# Antibody Fv variants against a DUF3126 family protein

The target is a DUF3126 family protein from Alphaproteobacteria.

Target sequence: MLHHLCRRTTKRDEQVKPEEIKKLDAYLKRTFSSTDLSVRALPKQGDTAEVYKGDEFIGTLSKDTEEGELSYHLTVTILDIDLE

Starting Fv, with VH and VL each numbered sequentially: VH: QVQLVESGGGVVRPGRSLRLSCAASGFTLGDYIMNWVRQAPGKGLEWVAYIGKYGYTKYYRDSVKGRFTISRDDSKNTLYLQMNSLRTEDTAVYYCARIYYRKKSPDQMLFGLDVWGLGTTVTVSS VL: DIVMTQSPLSLSVTPGEPASISCRSSQSLLSSQGHTFLDWYLQKPGHSPQLLIYLASNRFSGVPDRFSGSGSGTEYTLKISRVEAEDVGVYYCMQSFQKPYTFGQGTKLEIK

Predicted starting complex, target first:
Amino acid sequence: MLHHLCRRTTKRDEQVKPEEIKKLDAYLKRTFSSTDLSVRALPKQGDTAEVYKGDEFIGTLSKDTEEGELSYHLTVTILDIDLE
Amino acid sequence: QVQLVESGGGVVRPGRSLRLSCAASGFTLGDYIMNWVRQAPGKGLEWVAYIGKYGYTKYYRDSVKGRFTISRDDSKNTLYLQMNSLRTEDTAVYYCARIYYRKKSPDQMLFGLDVWGLGTTVTVSS
Amino acid sequence: DIVMTQSPLSLSVTPGEPASISCRSSQSLLSSQGHTFLDWYLQKPGHSPQLLIYLASNRFSGVPDRFSGSGSGTEYTLKISRVEAEDVGVYYCMQSFQKPYTFGQGTKLEIK
């Protein structure tokens, strides 16, 4: 099979900047009415941040600068045990 | 300080009923999946029942299904095991235990029976 | 049901010497998320069980680093690098991969 993943370095425009972390953090806290939600930067994966509730990992935020606009995608994996 | 304390054990004849209680202190029971595990005299550990933290999901070992009912009352911070139609093979020390489940990072997870109660003894004899 | 088989069932160890306990499962305990649902518990004489190792290889909080777990597939090992008097008791492996959860038979560890 020939799925070639080009090696990709995260450019500065693609990075989740400290000011974006602050805005995303405030947005999530406000939108979900939860003061213990937080957004944490990933120094080694600049286009991704992580979301926590307290110390529990919830999901990832991925910055998307393609498609003609800036957006962020929150991905939360829900396991069967999370519903129990 | 986190603690689980069982009560309600005793000596009964076959066919009778007992209700075990498991009182939690130092933590909110409603945040945890709870289990009952038993140990017959001189024997190993045997899982009995499981209840999800929302109370929707319950599992039982086959030998107790239909006779035992696990339940929780989070307003009283207490777990229960209703044991009906008791048999001699149900004789054991019964422990309640909580599952500590937490996603720590994308790649790391905690999962285990991290707090066990002191145990309550059930003896079923004719 | 997943059968958990421990060996040895009894172990007598000189203080300061290593100990090794094996556990075998009748099927793989590896989940689709990459976690192996195998725990180790110690029940000291007269006490309730306590968690030592979770998800095959992770030490639970407060467990001394002389305890280590390893294994993959269907074979798992608990090692104690230097046995101490406080390690006396019965060791159980348990799978939590699927219901019913099942324990091994237990391994009684004693000091010579």
């Amino acid at each position: 099979m020939l799925h070639h993943l080009c090696r990709r370095t995260t450019k500065r425009d693609e990075q989740v900047k400290p000011e974006e972390i602050k805005k995303l953090d405030a947005y999530l806290k406000r939108t979900f009415s939860s003061t213990d939600l937080s957004v944490r930067a990933l120094p080694k994966q600049g286009d991704t941040a992580e979301v926590y509730k307290g110390d529990e990992f919830i999901g990832t935020l991925s910055k998307d600068t393609e498609e003609g606009e800036l957006s962020y995608h929150l991905t939360v994996t829900i396991l069967d045990i999370d519903l129990e | 300080q986190v603690q689980l304390v069982e009560s309600g054990g005793g000596v009964v004849r076959p066919g009778r009923s007992l209700r075990l209680s498991c009182a939690a202190s130092g933590f909110t029971l409603g945040d945890y999946i709870m289990n009952w595990v038993r140990q017959a005299p001189g024997k190993g550990l045997e899982w009995v029942a499981y209840i999800g933290k929302y109370g929707y999901t319950k599992y039982y070992r086959d030998s107790v299904k239909g006779r035992f009912t696990i339940s929780r009352d989070d307003s009283k911070n207490t777990l229960y095991l209703q044991m009906n139609s008791l048999r001699t093979e149900d004789t054991a020390v019964y422990y309640c235990a909580r599952i500590y489940y937490r996603k720590k990072s994308p790649d790391q997870m905690l999962f285990g029976l991290d707090v066990w109660g002191l145990g309550t003894t059930v003896t079923v004899s004719s | 049901d997943i059968v958990m088989t421990q060996s040895p069932l009894s172990l007598s160890v000189t203080p300061g010497e290593p100990a090794s306990i094996s556990c075998r499962s009748s099927q793989s305990l590896l989940s689709s998320q990459g976690h192996t649902f195998l725990d180790w518990y110690l029940q000291k004489p007269g006490h309730s069980p306590q968690l030592l190792i979770y998800l095959a290889s992770n030490r639970f909080s407060g467990v001394p680093d002389r305890f280590s777990g390893s294994g993959s597939g269907t074979e798992y090992t608990l090692k104690i690098s230097r046995v101490e008097a406080e390690d006396v008791g019965v060791y159980y492996c348990m799978q939590s991969f699927q219901k019913p959860y099942t324990f091994g038979q237990g391994t009684k560890l004693e000091i010579k």

All structures are computed, and every verdict on binding comes from a predicted interface score rather than a measurement.

## VH R102K

The swap R102K in CDR-H3 is predicted to leave binding about the same. VH Arg102 rests against target Glu56. Lysine keeps that contact and adds a salt bridge to target Asp55, while VH Lys103 gains contact with target Leu79. The new ion pair brings no clear benefit, perhaps because pairing charges costs them some of their hydration. The starting Fv remains the best design so far.

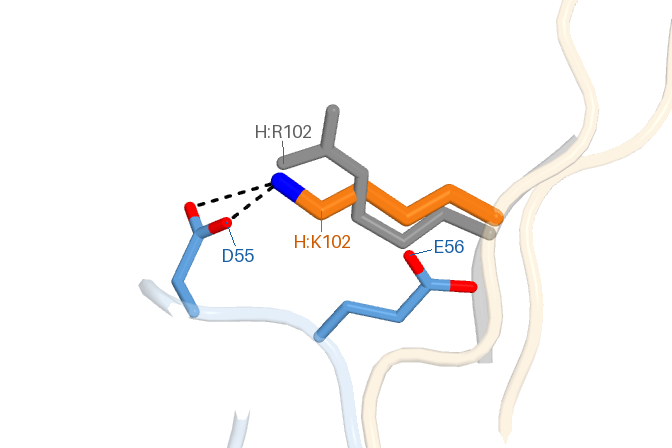
VH R102K beside target Asp55 and Glu56, with the old side chain in gray, the new one in orange and target residues in blue. Dashes in these pictures mark polar contacts in a single prediction; the text goes by what most predictions agree on, which may be fewer bonds.

## VH P106Y

P106Y, further along CDR-H3, is predicted to improve binding. VH Pro106 lies against the target's strand residues Glu50 and Phe57. Tyrosine retains Phe57, reaches target Leu42 and forms a hydrogen bond with Glu50 that involves the backbone; a similar bond appears between VH Lys104 and target Tyr52. The aromatic ring plausibly suits this nonpolar patch, and removing proline may also let the loop settle differently. The swap is carried forward.

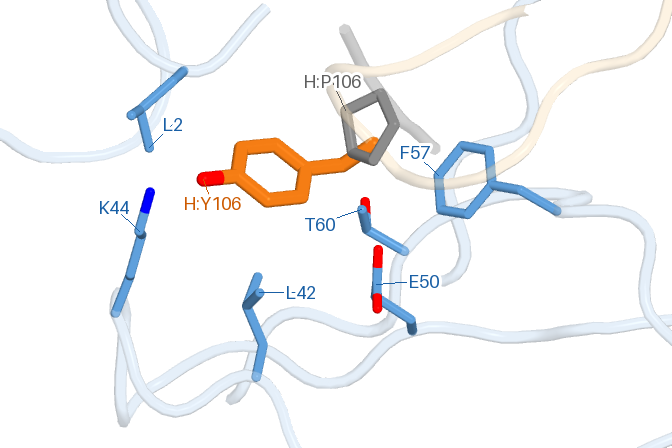
VH P106Y with nearby target residues, including Leu42, Glu50 and Phe57.

## VH F111V

For F111V in CDR-H3, the predicted effect is strongly negative. VH Phe111 sits against Ile81 in a short helix of the target. The valine variant cannot be placed reliably, so its contacts are unknown. Valine is also hydrophobic, but it is probably too short to cover Ile81 or to support the loop as the ring does. Phenylalanine stays.

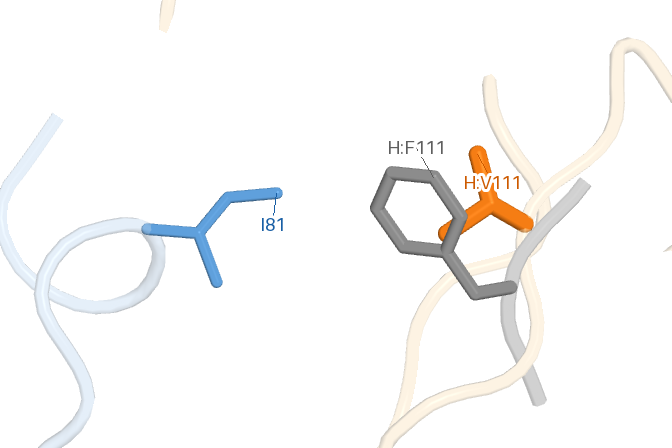
VH F111V next to target Ile81.

## VH S105M

The CDR-H3 swap S105M is predicted to destabilize the complex severely. VH Ser105 only grazes target Glu50, Tyr52 and Phe57, and methionine yields no dependable binding arrangement. A lightly engaged residue does not necessarily have room to grow: the longer side chain may crowd these strands or displace its neighbours in the loop. Serine is retained.

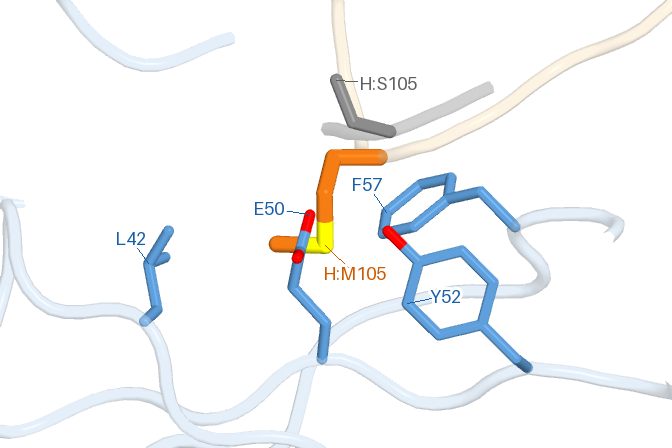
VH S105M laid onto the earlier design's pose, with target Leu42, Glu50, Tyr52 and Phe57.

## VH T57H

With T57H in CDR-H2, the design is level by the score with the best design so far. Threonine and histidine both lean on Glu84, the target's last residue. The imidazole ring adds no new interaction, which fits the neutral result, and the swap is not kept.

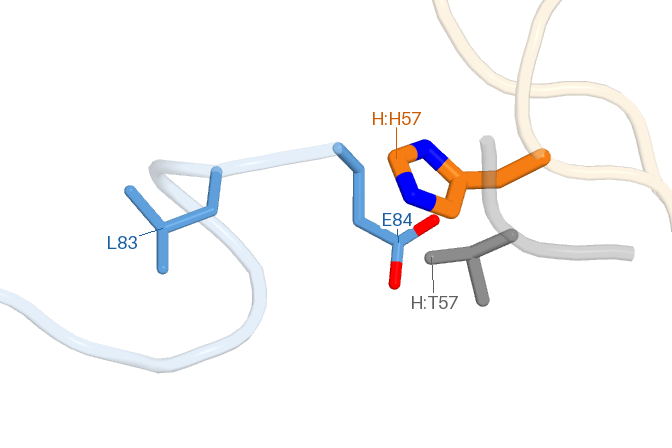
VH T57H near target Leu83 and Glu84.

## VH K103H

K103H in CDR-H3 is predicted to weaken binding greatly. VH Lys103 ties together separate parts of the target: it pairs backbone to backbone with Phe57 and lies against that residue, hydrogen bonds to the backbone of Thr77, and forms a salt bridge with Asp82. No reliable pose emerges with histidine. Being shorter and mostly uncharged, it probably cannot reproduce the interactions of the lysine's tip, and lysine stays.

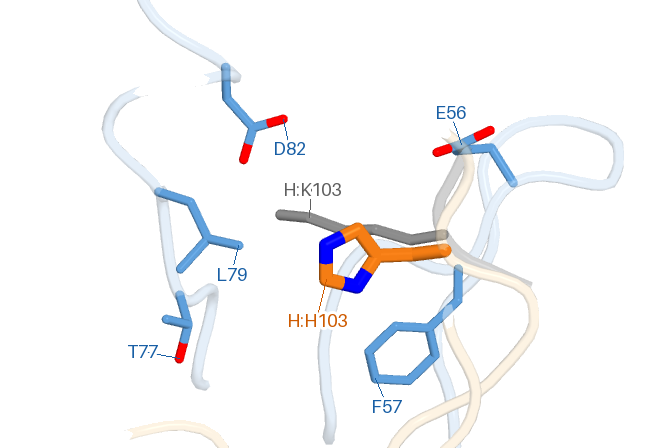
VH K103H among target Glu56, Phe57, Thr77, Leu79 and Asp82.

## VH T57R

The predicted effect of T57R in CDR-H2 is neutral. Arginine preserves threonine's contact with target Glu84, adds a hydrogen bond between their backbones, and forms a salt bridge with target Asp80. A positive charge suits this acidic stretch, but the cost of ordering and dehydrating a long side chain may cancel the gain. VH Thr57 is retained.

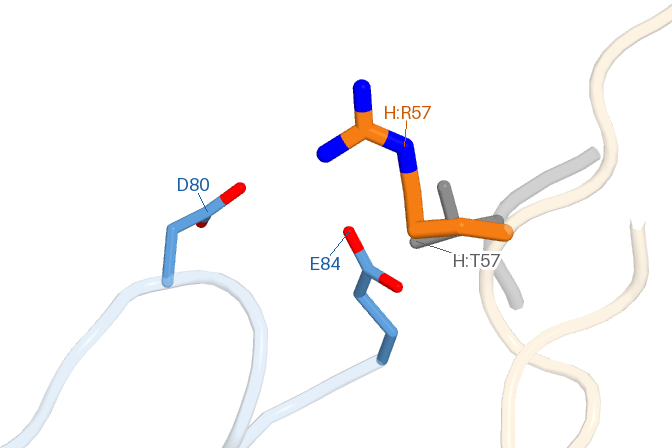
VH T57R with target Asp80 and Glu84.

## VH Y101R

The design with Y101R in CDR-H3 is far inferior by the score. VH Tyr101 covers target Ile81 and Asp82 and hydrogen bonds to the latter, whereas the arginine variant has no trustworthy pose. Although arginine could in principle pair with aspartate, the result suggests that charge cannot replace the fit of a ring against this helix. The swap is dropped.

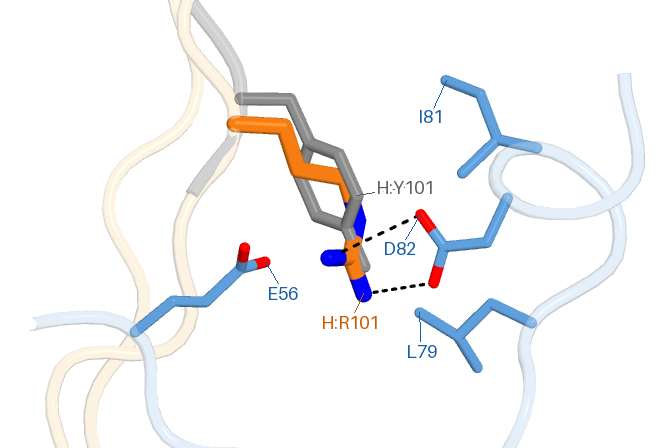
VH Y101R with target Glu56, Leu79, Ile81 and Asp82.

## VH R102M

R102M in CDR-H3 is predicted to strengthen binding. In the best design so far, VH Arg102 only brushes target Asp55 and Glu56, while methionine settles against both. An uncharged residue thus does better beside two acids than arginine does, although lysine with its salt bridge brought no gain in the starting Fv. Close packing without a charge to dehydrate may be what suits this site. R102M joins P106Y in subsequent designs.

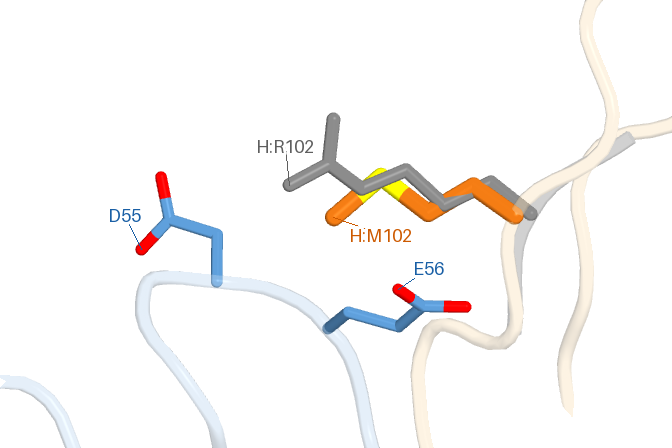
VH R102M beside target Asp55 and Glu56.

## VH I33V

In CDR-H1, I33V is predicted to impair binding. Both isoleucine and valine touch target Ile81, so the contacts alone do not explain the loss. Valine is one carbon smaller and may fill the space beside Ile81 less snugly. VH Ile33 stays.

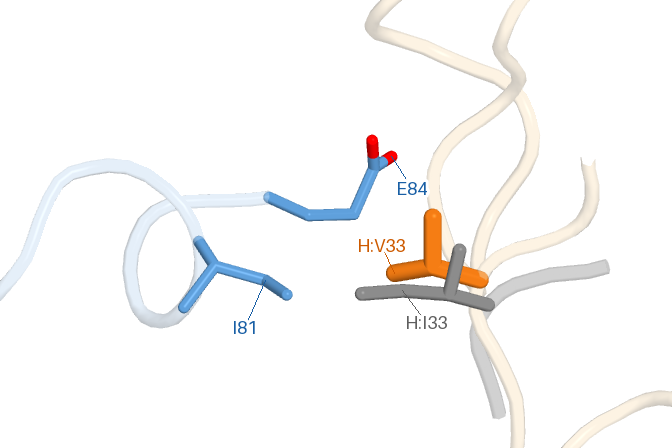
VH I33V near target Ile81 and Glu84.

## VH I33L

I33L, at the same position, leaves predicted binding essentially unchanged. Leucine maintains the contact with target Ile81 and also meets Glu84, whose backbone gains a hydrogen bond with that of VH Lys53. Taken with the valine result, this suggests that hydrophobic volume matters more here than the position of the branch. The swap is not carried forward.

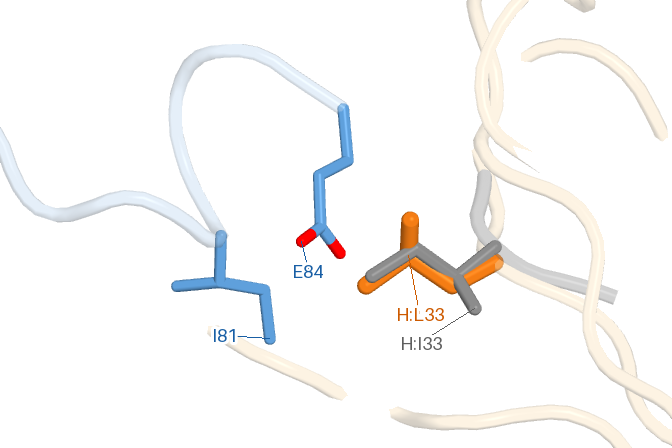
VH I33L near target Ile81 and Glu84.

## VH K103I

The CDR-H3 swap K103I has a strongly negative predicted effect. Isoleucine keeps both the backbone pairing and the packing with target Phe57, but it loses the hydrogen bond to Thr77 and the salt bridge to Asp82. A new contact between VH Tyr56 and target Glu84 does not compensate. Because the Phe57 contacts survive, the loss points to the charged tip of VH Lys103, which is retained.

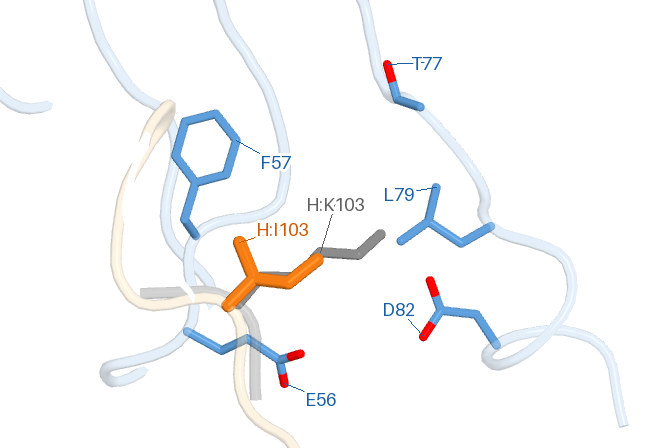
VH K103I among target Glu56, Phe57, Thr77, Leu79 and Asp82.

## VH K103Y

K103Y is predicted to impair binding severely. In place of lysine's links to target Phe57, Thr77 and Asp82, tyrosine gives no arrangement that can be trusted. Its hydroxyl can donate a hydrogen bond, but the side chain is bulky and neutral. All three replacements are consistent with a need for a slender, positively charged residue, and VH Lys103 stays.

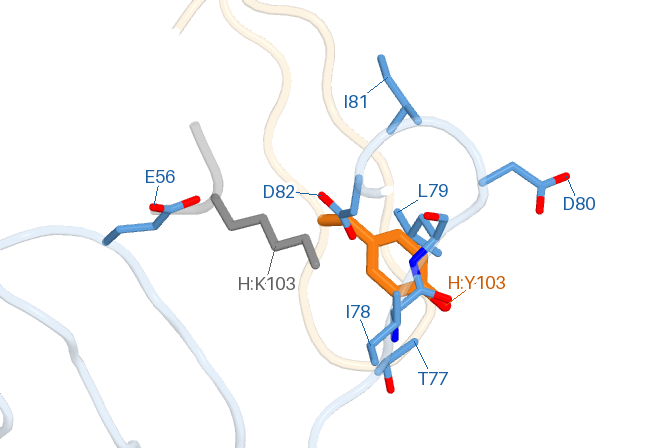
VH K103Y laid onto the earlier design's pose, with target Glu56 and Thr77 through Asp82.

## VH Y106N

With Y106N in CDR-H3, the design is far inferior by the score. The pose shifts: tyrosine's contacts with target Leu42, Phe57 and Glu50 disappear, and asparagine merely skims Thr77 and Leu79. VH Met102 leaves target Asp55 and Glu56, and VH Lys103 loses its backbone pairing with Phe57.

Other contacts form, with VH Thr57 bonding to the backbone of target Glu84, VH Lys103 lying against Asp82 and VH Lys104 making a salt bridge to Glu50, but they do not make up the difference. Since proline and tyrosine both rest on target Phe57, nonpolar contact there probably helps hold the loop in register. VH Tyr106 is kept.

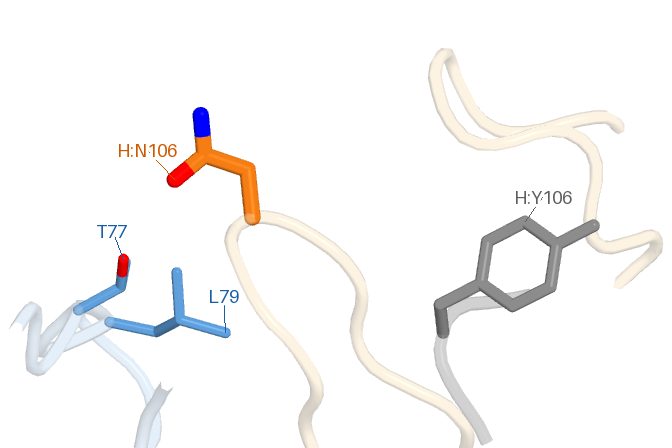
VH Y106N with the old binder laid onto the new pose, beside target Thr77 and Leu79.

## VH G52S

G52S in CDR-H2 makes no appreciable difference to predicted binding. VH Gly52 hardly reaches target Glu84, whereas serine hydrogen bonds to it. Glu84 also gains backbone hydrogen bonds with VH Lys53 and Tyr54 and a contact with VH Tyr56, while losing its contact with VH Thr57. The loop seems to rearrange its hold on the target's terminus without tightening it, and glycine stays.

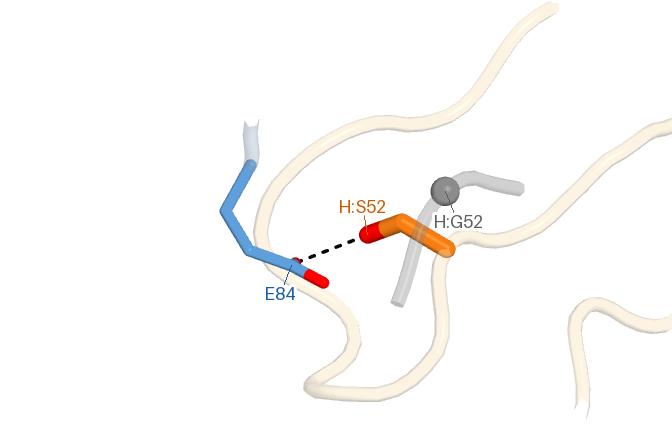
VH G52S next to target Glu84.

## VH Y54N

The CDR-H2 swap Y54N is predicted to stabilize the complex. VH Tyr54 lies against target Leu83 and Glu84 and pairs with the backbone of Glu84. Asparagine gives up the packing on Leu83, keeps the Glu84 contacts and adds hydrogen bonds to the backbone of both residues. VH Lys53 also gains a backbone pairing with Glu84. A compact amide plausibly suits the exposed main chain at the target's end better than a large ring does. The swap is carried forward.

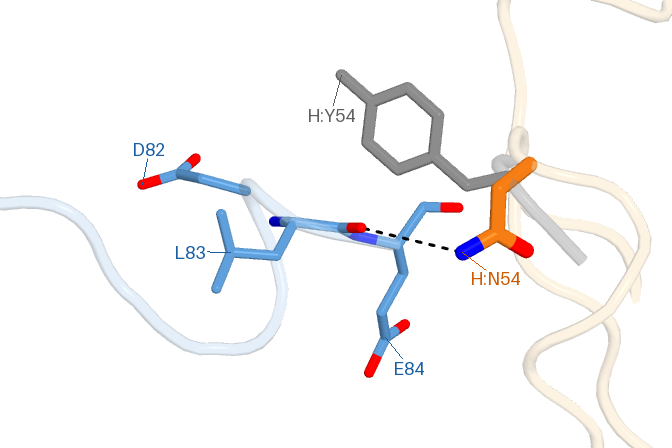
VH Y54N with target Asp82, Leu83 and Glu84.

## VH Y101H

For Y101H in CDR-H3, the predicted effect is negative. Histidine still rests on target Ile81 but loses tyrosine's packing and hydrogen bond with Asp82. The penalty is milder than the earlier one for arginine, which suggests that a ring preserves part of the interaction, while tyrosine's length and hydroxyl supply the rest. VH Tyr101 is retained.

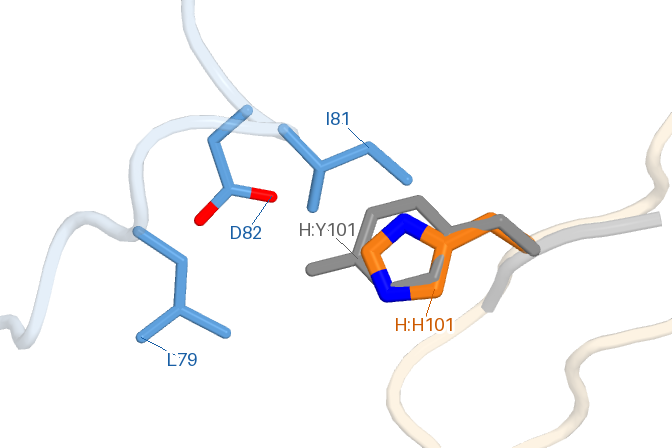
VH Y101H with target Leu79, Ile81 and Asp82.

## The design with VH Y54N, R102M and P106Y

The best design overall carries VH Y54N, R102M and P106Y, with VL unchanged. It is far superior to the starting Fv by the score, and its interface is predicted with confidence.

Final sequence: VH: QVQLVESGGGVVRPGRSLRLSCAASGFTLGDYIMNWVRQAPGKGLEWVAYIGKNGYTKYYRDSVKGRFTISRDDSKNTLYLQMNSLRTEDTAVYYCARIYYMKKSYDQMLFGLDVWGLGTTVTVSS VL: DIVMTQSPLSLSVTPGEPASISCRSSQSLLSSQGHTFLDWYLQKPGHSPQLLIYLASNRFSGVPDRFSGSGSGTEYTLKISRVEAEDVGVYYCMQSFQKPYTFGQGTKLEIK

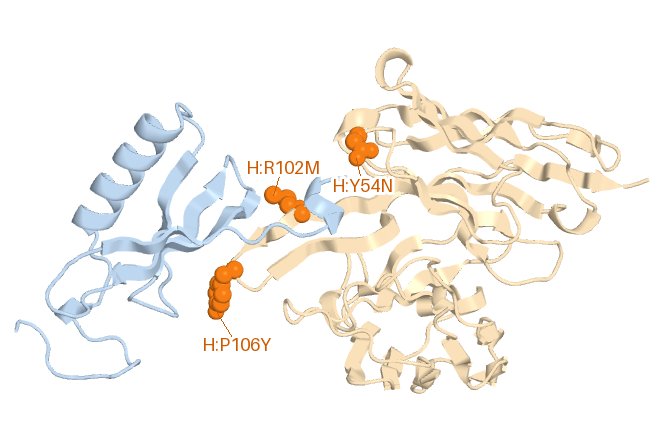
The whole final complex, with the target in pale blue, the binder in pale orange and the side chains that differ from the start as orange spheres.

## What the predictions favor for this target

The predictions favor a CDR-H3 that spans the target's strand surface around Phe57 and its helix near the C-terminus. Lysine at VH 103 joins the two, reaching target Thr77 and Asp82 with its charged tip. Tyrosine is preferred at VH 106, against target Leu42 and Phe57, and methionine at VH 102, against Asp55 and Glu56. Target Ile81 calls for substantial nonpolar cover: phenylalanine at VH 111, isoleucine or leucine at VH 33, and tyrosine at VH 101, which also bonds to Asp82.

At the target's terminus, the favored residue at VH 54 is asparagine, which can hydrogen bond to the backbone. VH 52 and 57 tolerate the swaps tried without gaining from them. VH Tyr50 and VL Lys99 also engage target Glu84, and VL Gln33 touches Leu79, but no design tests their importance.

The predictions disfavor smaller side chains around target Ile81, neutral replacements for VH Lys103, arginine at VH 101, a long side chain at VH 105 and a small polar one at VH 106. Although the site is acidic, the added salt bridges to target Asp55 and Asp80 bring no predicted gain in binding. What the predictions reward is keeping the lysine anchor at Asp82 and surrounding it with close packing and hydrogen bonds to the target's backbone.